What should a binder do with a large tryptophan sitting among leucines and isoleucines on its target's surface? Here the target is an endoglucanase from Clostridioides difficile, one of the enzymes that cut cellulose-like chains, and its sequence, possibly one domain of the whole, is this: MIKKLVFELLNEPKENLSSQLLNEYIEEAIKIIRKTNPKRTIIVGPYNFYQIDYLNELNIPKDSNIVVSFHYYEPNDFAFQGNIYHKGFEHLSNITWEGTNEQMDYLKKRFDTVENWANKNKVKIFLGEFGITKEAPEASRRAWIKAVREEAEKRNFSWAYWELASGFGIYNQIEGTWDRDILSALIEKR

The tryptophan is the target's W178, with L164, I170, Y171, L183 and L186 in its neighborhood. Around that greasy patch lie charged residues: E153 and E163 on one side, R180, K189 and R190 on the other. Every structure and every outcome discussed here is computed, not measured, so whether any of these designs really binds is unknown.

The binder is a 66-residue miniprotein, which starts as: MVKITEKMIKELKEYLDEIYDEDWTLDIIYKPDIDDDNYIGTVELSFKVDGKEKILKQDYAYNLIE

In silico complex, binder last:
């Protein structure tokens, strides 16, 4: 088993930071890191919780081993419904996502925005977080997870699912069991 | 607190063998982070097949004294 260390800068930067301040911090952090880690992969992401809408404000460092990350939880009402740790969503329930043409067109348009930006800037993309609360209707949760994973893979985005266990989890620690349906949505048979 | 258990890993490996036969690798990667004297980071179950990496990510609290 090999441990990998990848430096991720300011995972989901705090609200009172600006894109301008974030870009300054990223540049200084890379300068410091490169003194002792000349080749290590560095993950950076846009302002406001790695949101797609702030990618155009992210300055791409002149460095040979930068990966740009974004996070995806759209639509937020669906992804965060009933979650007591997401202010404003804790009372929502029974919001569905079935992969309708409209729902899929939205997802594809968002991922096309990222892909087009990445191609223009010649950077690799890491979908660093995506996931749905366990409070969402289970079939909708599975459908969304599969769709997002597939659209990421079509565009050669690497990805990380949020999360292994807990509120967005796919492993039940009390029962000691995997959710096999979601596991197959993420890690598909050839 | 989430723990990576032998049972969890064994069952994941059985699933991967079921669909990929021994043609995969699995790594457990701890990425430390420090926030207000709480030792909080992430753990990643990193799975690779055909040169493509797939990750299951989790917040992980750790105590270096233990």
């Amino acid at each position: 088993m090999i441990k990998k260390l990848v430096f991720e800068l300011l995972n989901e930067p705090k609200e009172n930071l600006s894109s301008q301040l974030l870009n300054e911090y990223i540049e200084e952090a890379i300068k410091i890191i490169r003194k002792t880690n000349p080749k290590r992969t560095i993950i950076v992401g846009p302002y406001n919780f790695y949101q797609i809408d702030y990618l155009n404000e992210l300055n791409i460092p002149k460095d040979s081993n930068i990966v740009v990350s974004f996070h995806y939880y759209e639509p937020n009402d669906f992804a965060f419904q009933g979650n007591i740790y997401h202010k404003g969503f804790e009372h929502l329930s029974n919001i569905t996502w079935e992969g309708t043409n409209e729902q899929m067109d939205y997802l594809k348009k968002r991922f096309d925005t990222v892909e087009n930006w990445a191609n223009k800037n010649k950077v690799k993309i890491f979908l660093g977080e995506f996931g749905i609360t366990k409070e969402a209707p289970e079939a909708s949760r599975r459908a969304w997870i599969k769709a997002v994973r597939e659209e990421a893979e079509k565009r050669n985005f690497s990805w990380a699912y949020w999360e292994l266990a807990s509120g967005f989890g796919i492993y039940n620690q009390i029962e000691g069991t995997w959710d096999r349906d979601i596991l197959s949505a993420l890690i598909e048979k050839r | 607190m989430v723990k990576i258990t032998e049972k969890m890993i064994k069952e994941l490996k059985e699933y991967l063998d079921e669909i990929y036969d021994e043609d995969w690798t699995l790594d457990i990667i701890y990425k430390p982070d420090i926030d207000d004297d709480n030792y909080i980071g992430t753990v990643e179950l990193s799975f690779k097949v055909d040169g493509k990496e797939k990750i299951l990510k989790q917040d992980y609290a750790y105590n270096l004294i233990e």

How does it meet the surface? Its helix 1 sets M8 and L12 against W178, while Y15 reaches R180, L183, S184 and I187. Its strand 3 lies along the target's edge strand: I55 and K57 pair backbone to backbone with W159, Y161 and L164, and L56 points into the greasy patch. From the nearby loop, D50 forms a salt bridge with the target's R190. Each candidate below edits the running best, which at first is this starting design.

What happens if two lysines go in, I19K on helix 1 and Q58K on strand 3? The candidate is much less likely to bind, by the model. In the running best, I19 rests against the target's I187 and K189, and Q58 hydrogen-bonds to E163 and to the backbone of L164 and A165. The edited protein gives no trustworthy docked arrangement, so the new contacts can't be read. One plausible contributor is K19, which would put a positive charge near K189. The starting design stays the running best.

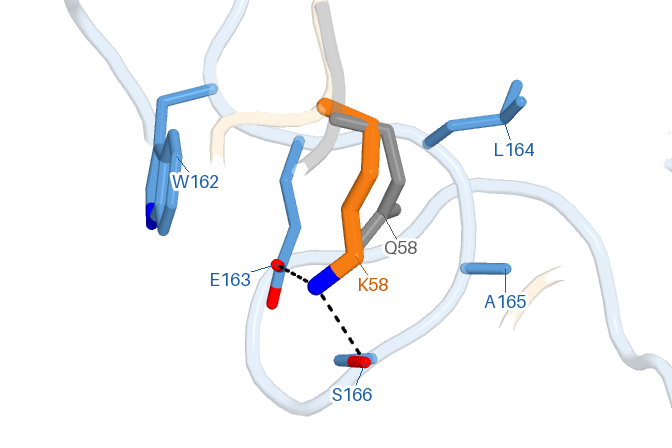
The edit Q58K in close-up, with the old side chain in gray, the new one in orange and the target's W162, E163, L164, A165 and S166 in blue. Throughout, dashed lines are the polar contacts of just the one model drawn; the description keeps to bonds found in a majority of the models.

Now take Y20H, I29A and K57E together: can strand 3 carry an acid where it had a lysine? The predicted effect is strongly negative. K57's side chain hydrogen-bonds to the backbone of the target's G128 and lies against A160 and W162. E57 keeps the strand pairing and the W162 contact, but loses G128 and A160. H20 still reaches the backbone of E188 but no longer touches I187, and residue 29 has little to do with the target either way. The lost G128 bond probably matters, though three edits share the result. The running best is unchanged.

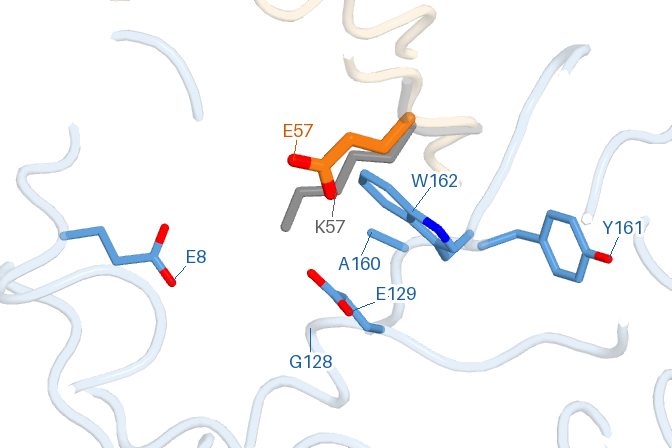
The edit K57E in close-up, with the target's E8, G128, E129, A160, Y161 and W162.

Could the greasy patch accept an amide? The next candidate makes I28A, E53Q and L56Q. It is a far poorer predicted binder. L56 normally sits against the target's L164, I170 and W178, whereas I28 and E53 have only marginal contact. Again the model offers no dependable placement, so the new contacts are unknown. A polar side chain among nonpolar neighbors is the likeliest problem, but the edits come as a set. The running best stands.

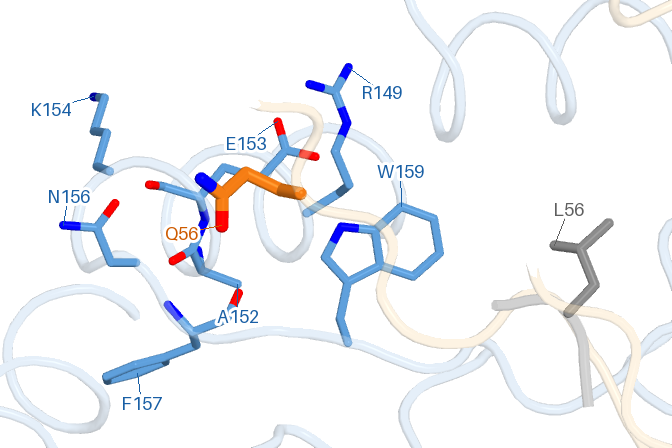
The edit L56Q laid onto the earlier design's pose, with the target's R149, A152, E153, K154, N156, F157 and W159.

What if the acid facing R190 simply grows longer, D50E, alongside I29T? Predicted binding is reduced. Yet E50 keeps the salt bridge with the target's R190 and even lies against it. Elsewhere, K52 loses its hydrogen bond to N156, while Y15 and Q58 gain bonds to the backbone of S184 and to S166. These contacts don't explain the loss, and the candidate is set aside.

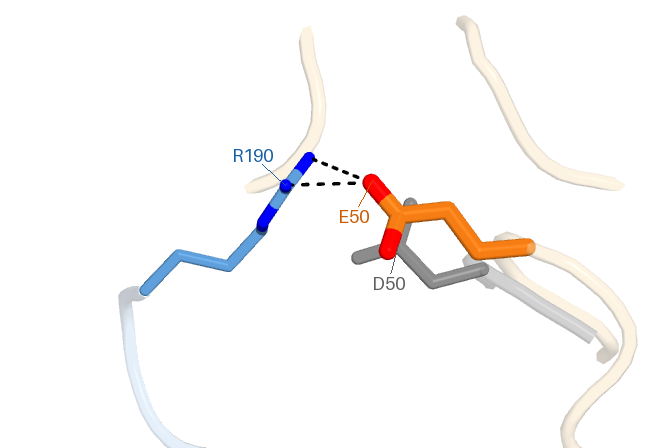
The edit D50E in close-up, with the target's R190.

Consider three edits that trade size or charge for nonpolar side chains: I19V, K52L and E53V. What does the model say? This candidate is more likely to bind, and it becomes the running best. V19 holds the same contacts with the target's I187 and K189. L52 gives up a hydrogen bond to N156 but now lies against E153 and N156. V53 pairs its backbone with W159 and adds a backbone hydrogen bond to S158. Valine is at home in strands, which may help residue 53 here, though nothing separates the three edits.

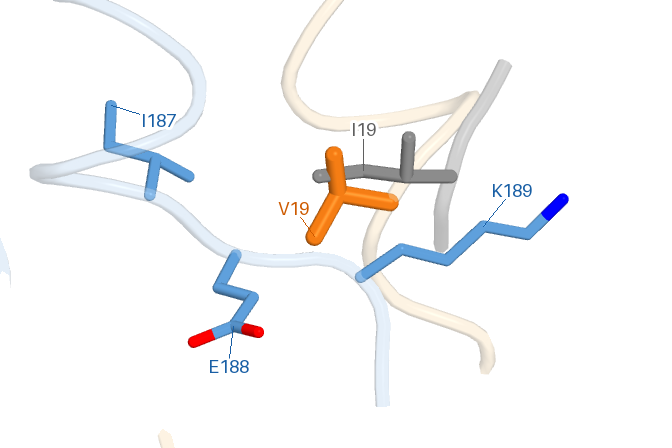
The edit I19V in close-up, with the target's I187, E188 and K189.

Should the lysine at 52 come back, with a second one at 50? The candidate carries D50K, L52K and D59N. It is a poorer predicted binder. K50 has no lasting contact with the target, so the salt bridge to R190 is gone; two positive charges would be expected to repel. K52 only grazes N156, and V53 loses its backbone bonds to S158 and W159. N59 still rests on W162, as D59 does. The running best keeps D50, L52 and D59.

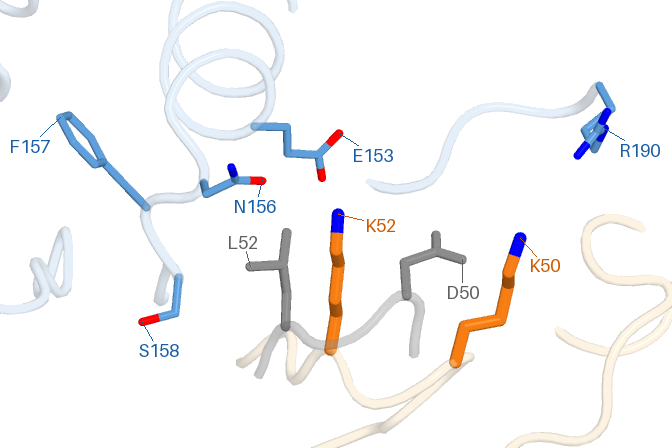
The edits L52K and D50K in close-up, with the target's E153, N156, F157, S158 and R190.

Does the greasy patch care which nonpolar side chain it gets? Try L56M with V2I. Predicted binding is unchanged. M56 touches the target's L164, I170 and W178 just as leucine does, and reaches I187 too. I2 keeps Q173 but exchanges A165 for L164, while M8 loses L164. Methionine is also nonpolar, which probably explains the tolerance. Neither edit is carried forward.

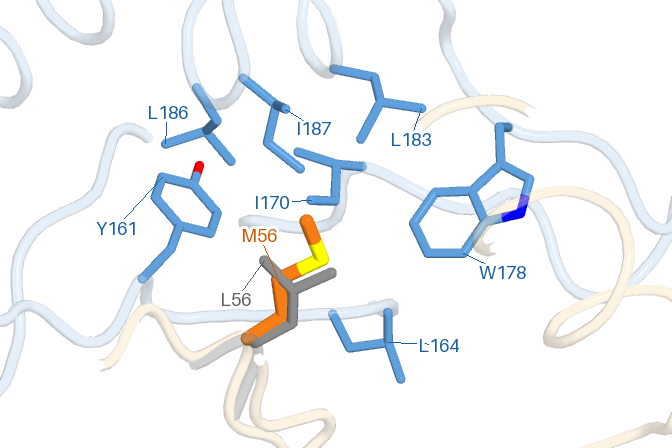
The edit L56M in close-up, with the target's Y161, L164, I170, W178, L183, L186 and I187.

And the same swap on the helix, L16M, together with D37L in a loop? The model sees no real difference. Residue 16 rests on the target's I187 before and after, and residue 37 has no lasting contact in either version. One nonpolar side chain seems to replace another here, and the running best remains.

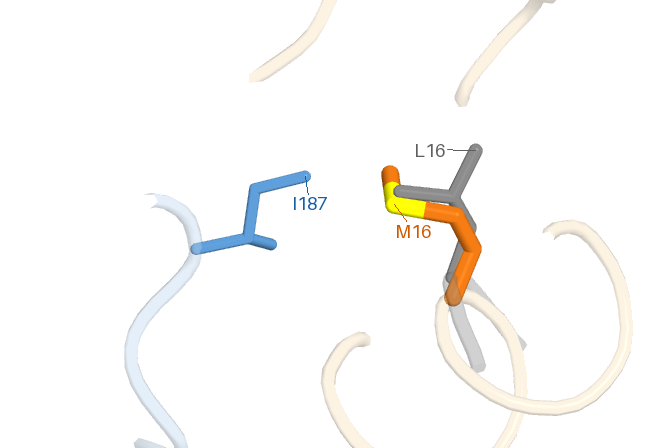
The edit L16M in close-up, with the target's I187.

The target's E163 is an acid, so what about offering it an arginine, Q58R, with Y20F alongside? A large predicted loss follows. R58 does form a salt bridge with E163, but Q58's hydrogen bonds to E163, S166 and the backbone of L164 and A165 disappear. F20 keeps I187 and gains R190, and L45 newly meets W178. The contacts don't settle why the result is so poor; they show only that a new salt bridge is no guarantee. The candidate is dropped.

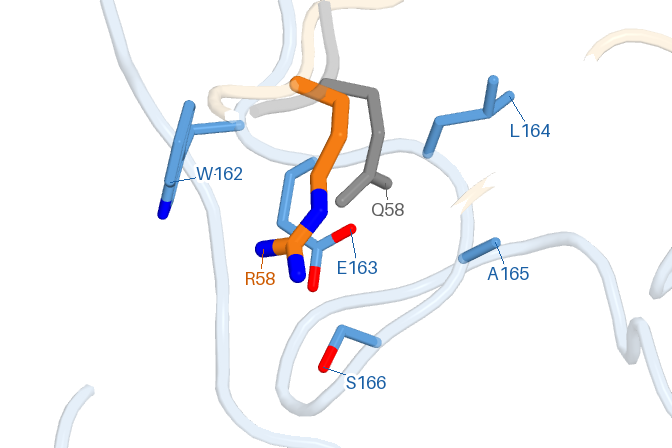
The edit Q58R in close-up, with the target's W162, E163, L164, A165 and S166.

Would a nonpolar side chain suit position 58 better? The next candidate pairs Q58L with L12I. It is less likely to bind, by the model. L58 sits against the target's L164 but makes none of glutamine's hydrogen bonds. I12 keeps W178 and adds L183, and both E11 and Y20 pick up contacts, with W178 and R190. Gains and losses are mixed, so the cause stays open. The running best still has L12 and Q58.

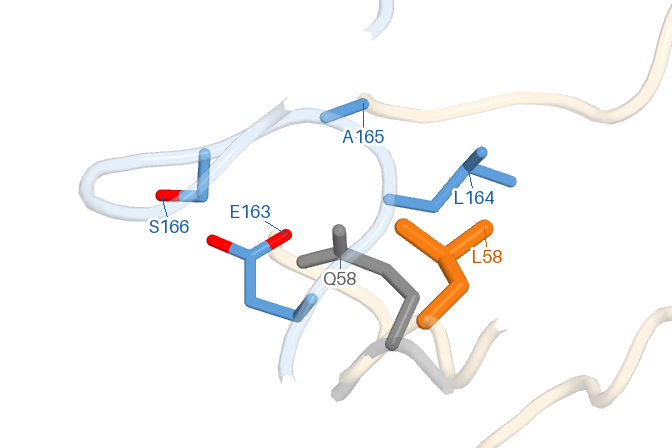
The edit Q58L in close-up, with the target's E163, L164, A165 and S166.

What if the amide at 56 is shorter, L56N, and comes with E11L and F47Y? The predicted effect is again strongly negative. N56 makes only loose contact with the target's Y161, L164, I170 and L186. Y47 still rests on I187, and L11 does no more than E11 did. K7, Y20 and L45 gain contacts, but V53 loses its bond to S158. As with glutamine, polarity in a nonpolar patch is the likely fault, shared with two other edits. Nothing carries over.

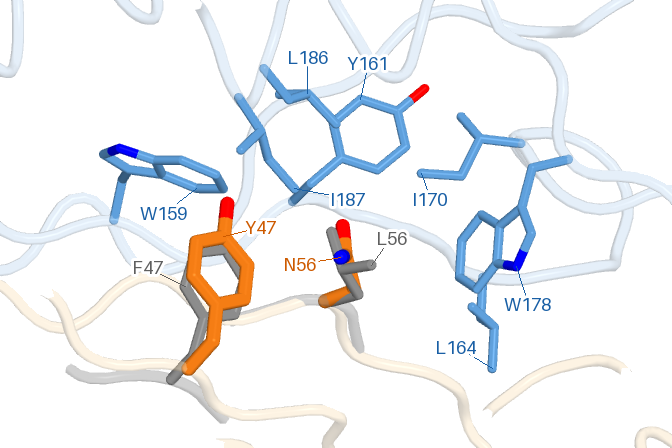
The edits L56N and F47Y in close-up, with the target's W159, Y161, L164, I170, W178, L186 and I187.

Can an aromatic ring at 59 exploit the target's W162? This candidate makes D59F, D33F and F47V. Predicted binding is unchanged. F59 lies on W162, but so does D59. V47 is too small to hold F47's contact with I187, and F33 leaves K4 for a glancing touch on N11. Any gain and loss may cancel, or none of these positions may weigh much. The running best stays.

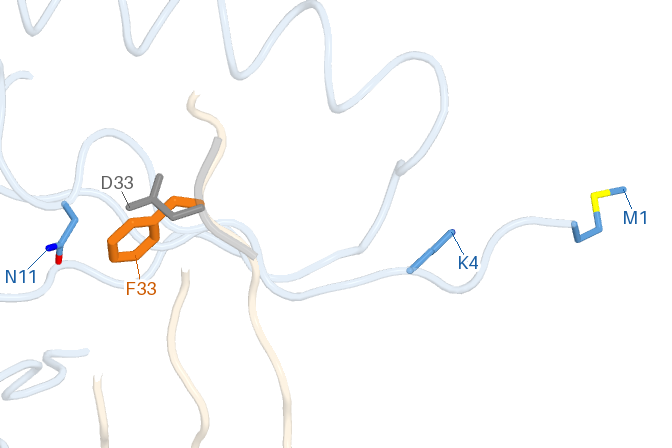
The edit D33F in close-up, with the target's M1, K4 and N11.

Suppose the lysine at 57 becomes a large ring, K57F, with D50N and D59E. Where does that leave the interface? It is a far poorer predicted binder, and the whole binder settles differently on the target. F57 finds L164, I170, W178, L183 and L186, but loses G128, A160, W162 and the strand pairing with Y161 and L164. N50 has only a weak hold on R190, and E59 comes near the like-charged E163 while bonding to S166 and the backbone of A165. The new nonpolar contacts probably don't repay the disrupted pairing. The running best is kept.

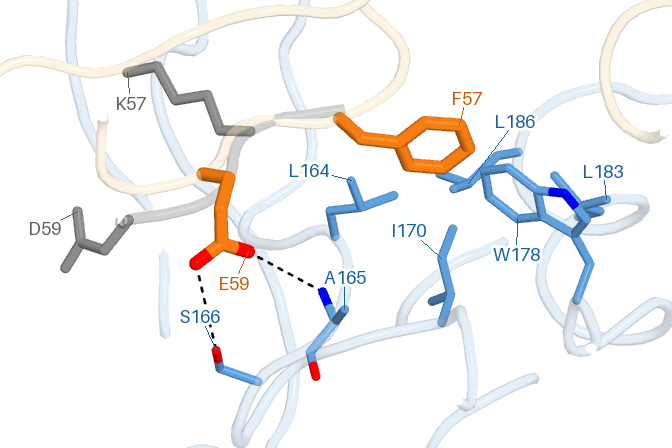
The edits K57F and D59E in close-up, with the target's L164, A165, S166, I170, W178, L183 and L186.

What if two side chains shrink, Y15H on helix 1 and Q58G on strand 3? The predicted effect is positive, and this candidate becomes the running best. H15 hydrogen-bonds to the target's R180 and to the backbone of I187, and touches L183, S184 and I187. G58 makes only slight contact, so glutamine's hydrogen bonds were evidently not essential. M1 gains a backbone bond to Q173, V2 meets L164, and L45 meets W178. Histidine is both polar and aromatic, which may suit this mixed spot, but the two edits can't be credited separately.

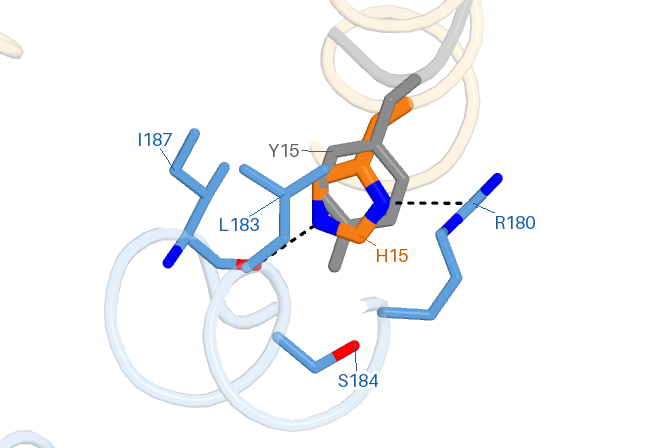
The edit Y15H in close-up, with the target's R180, L183, S184 and I187.

Do residues facing away from the target matter? Take I34D and I40V. Predicted binding holds steady. Neither position has a lasting contact before or after, so there is little at the interface to change. The edits are not kept.

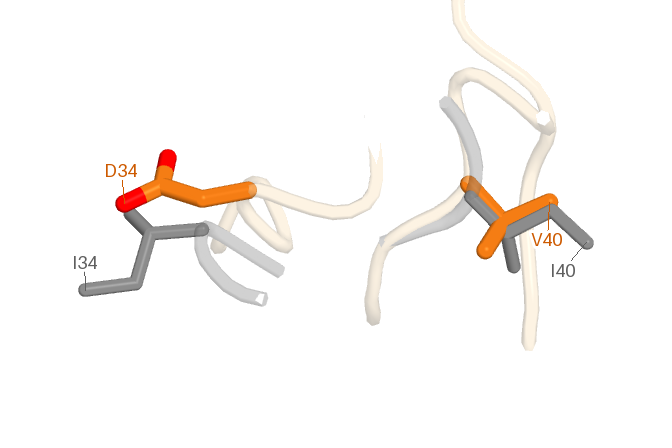
The edits I34D and I40V in close-up, with no target residue close enough to be drawn.

Finally, does tyrosine at 59 do more with W162, in a candidate that also has E6D? The model again calls it level. Y59 rests on the target's W162 as D59 does, and residue 6 has no lasting contact either way. The running best is unchanged.

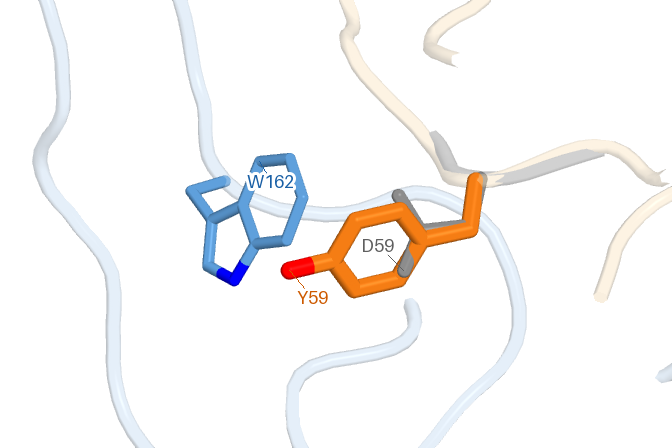
The edit D59Y in close-up, with the target's W162.

The overall best is therefore the design carrying I19V, K52L, E53V, Y15H and Q58G, a far better predicted binder than the start: MVKITEKMIKELKEHLDEVYDEDWTLDIIYKPDIDDDNYIGTVELSFKVDGLVKILKGDYAYNLIE

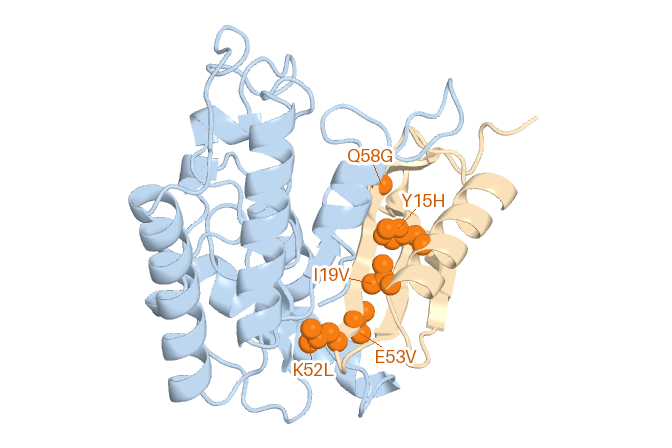
The whole final complex, with the target in pale blue, the binder in pale orange and the side chains that differ from the start as orange spheres.

So what does this target want from a binder, as far as the predictions go? They favor a nonpolar side chain at 56, facing L164, I170 and W178: leucine and methionine come out level, while both candidates with an amide there fall far behind. M8, L12 and L45 serve the same patch and stay nonpolar in the best design. They favor lysine at 57, bonded to the backbone of G128 within an intact strand pairing; the candidates with glutamate or phenylalanine there both do much worse, though always in company.

At 50, aspartate facing R190 is the safe choice, since candidates with glutamate, lysine or asparagine all lose ground, again alongside other edits. At 19, a nonpolar side chain beside I187 and K189 looks wiser than a lysine. Leucine at 52 and valine at 53 belong to a set that improves, and histidine at 15 and glycine at 58 to another. At 58, candidates with lysine, arginine or leucine all fare worse, so filling that spot is not a reliable route. Position 59 accepts aspartate, phenylalanine or tyrosine against W162. What to avoid, then, is polarity in the W178 patch, positive charge near K189 and R190, and anything that disturbs strand 3.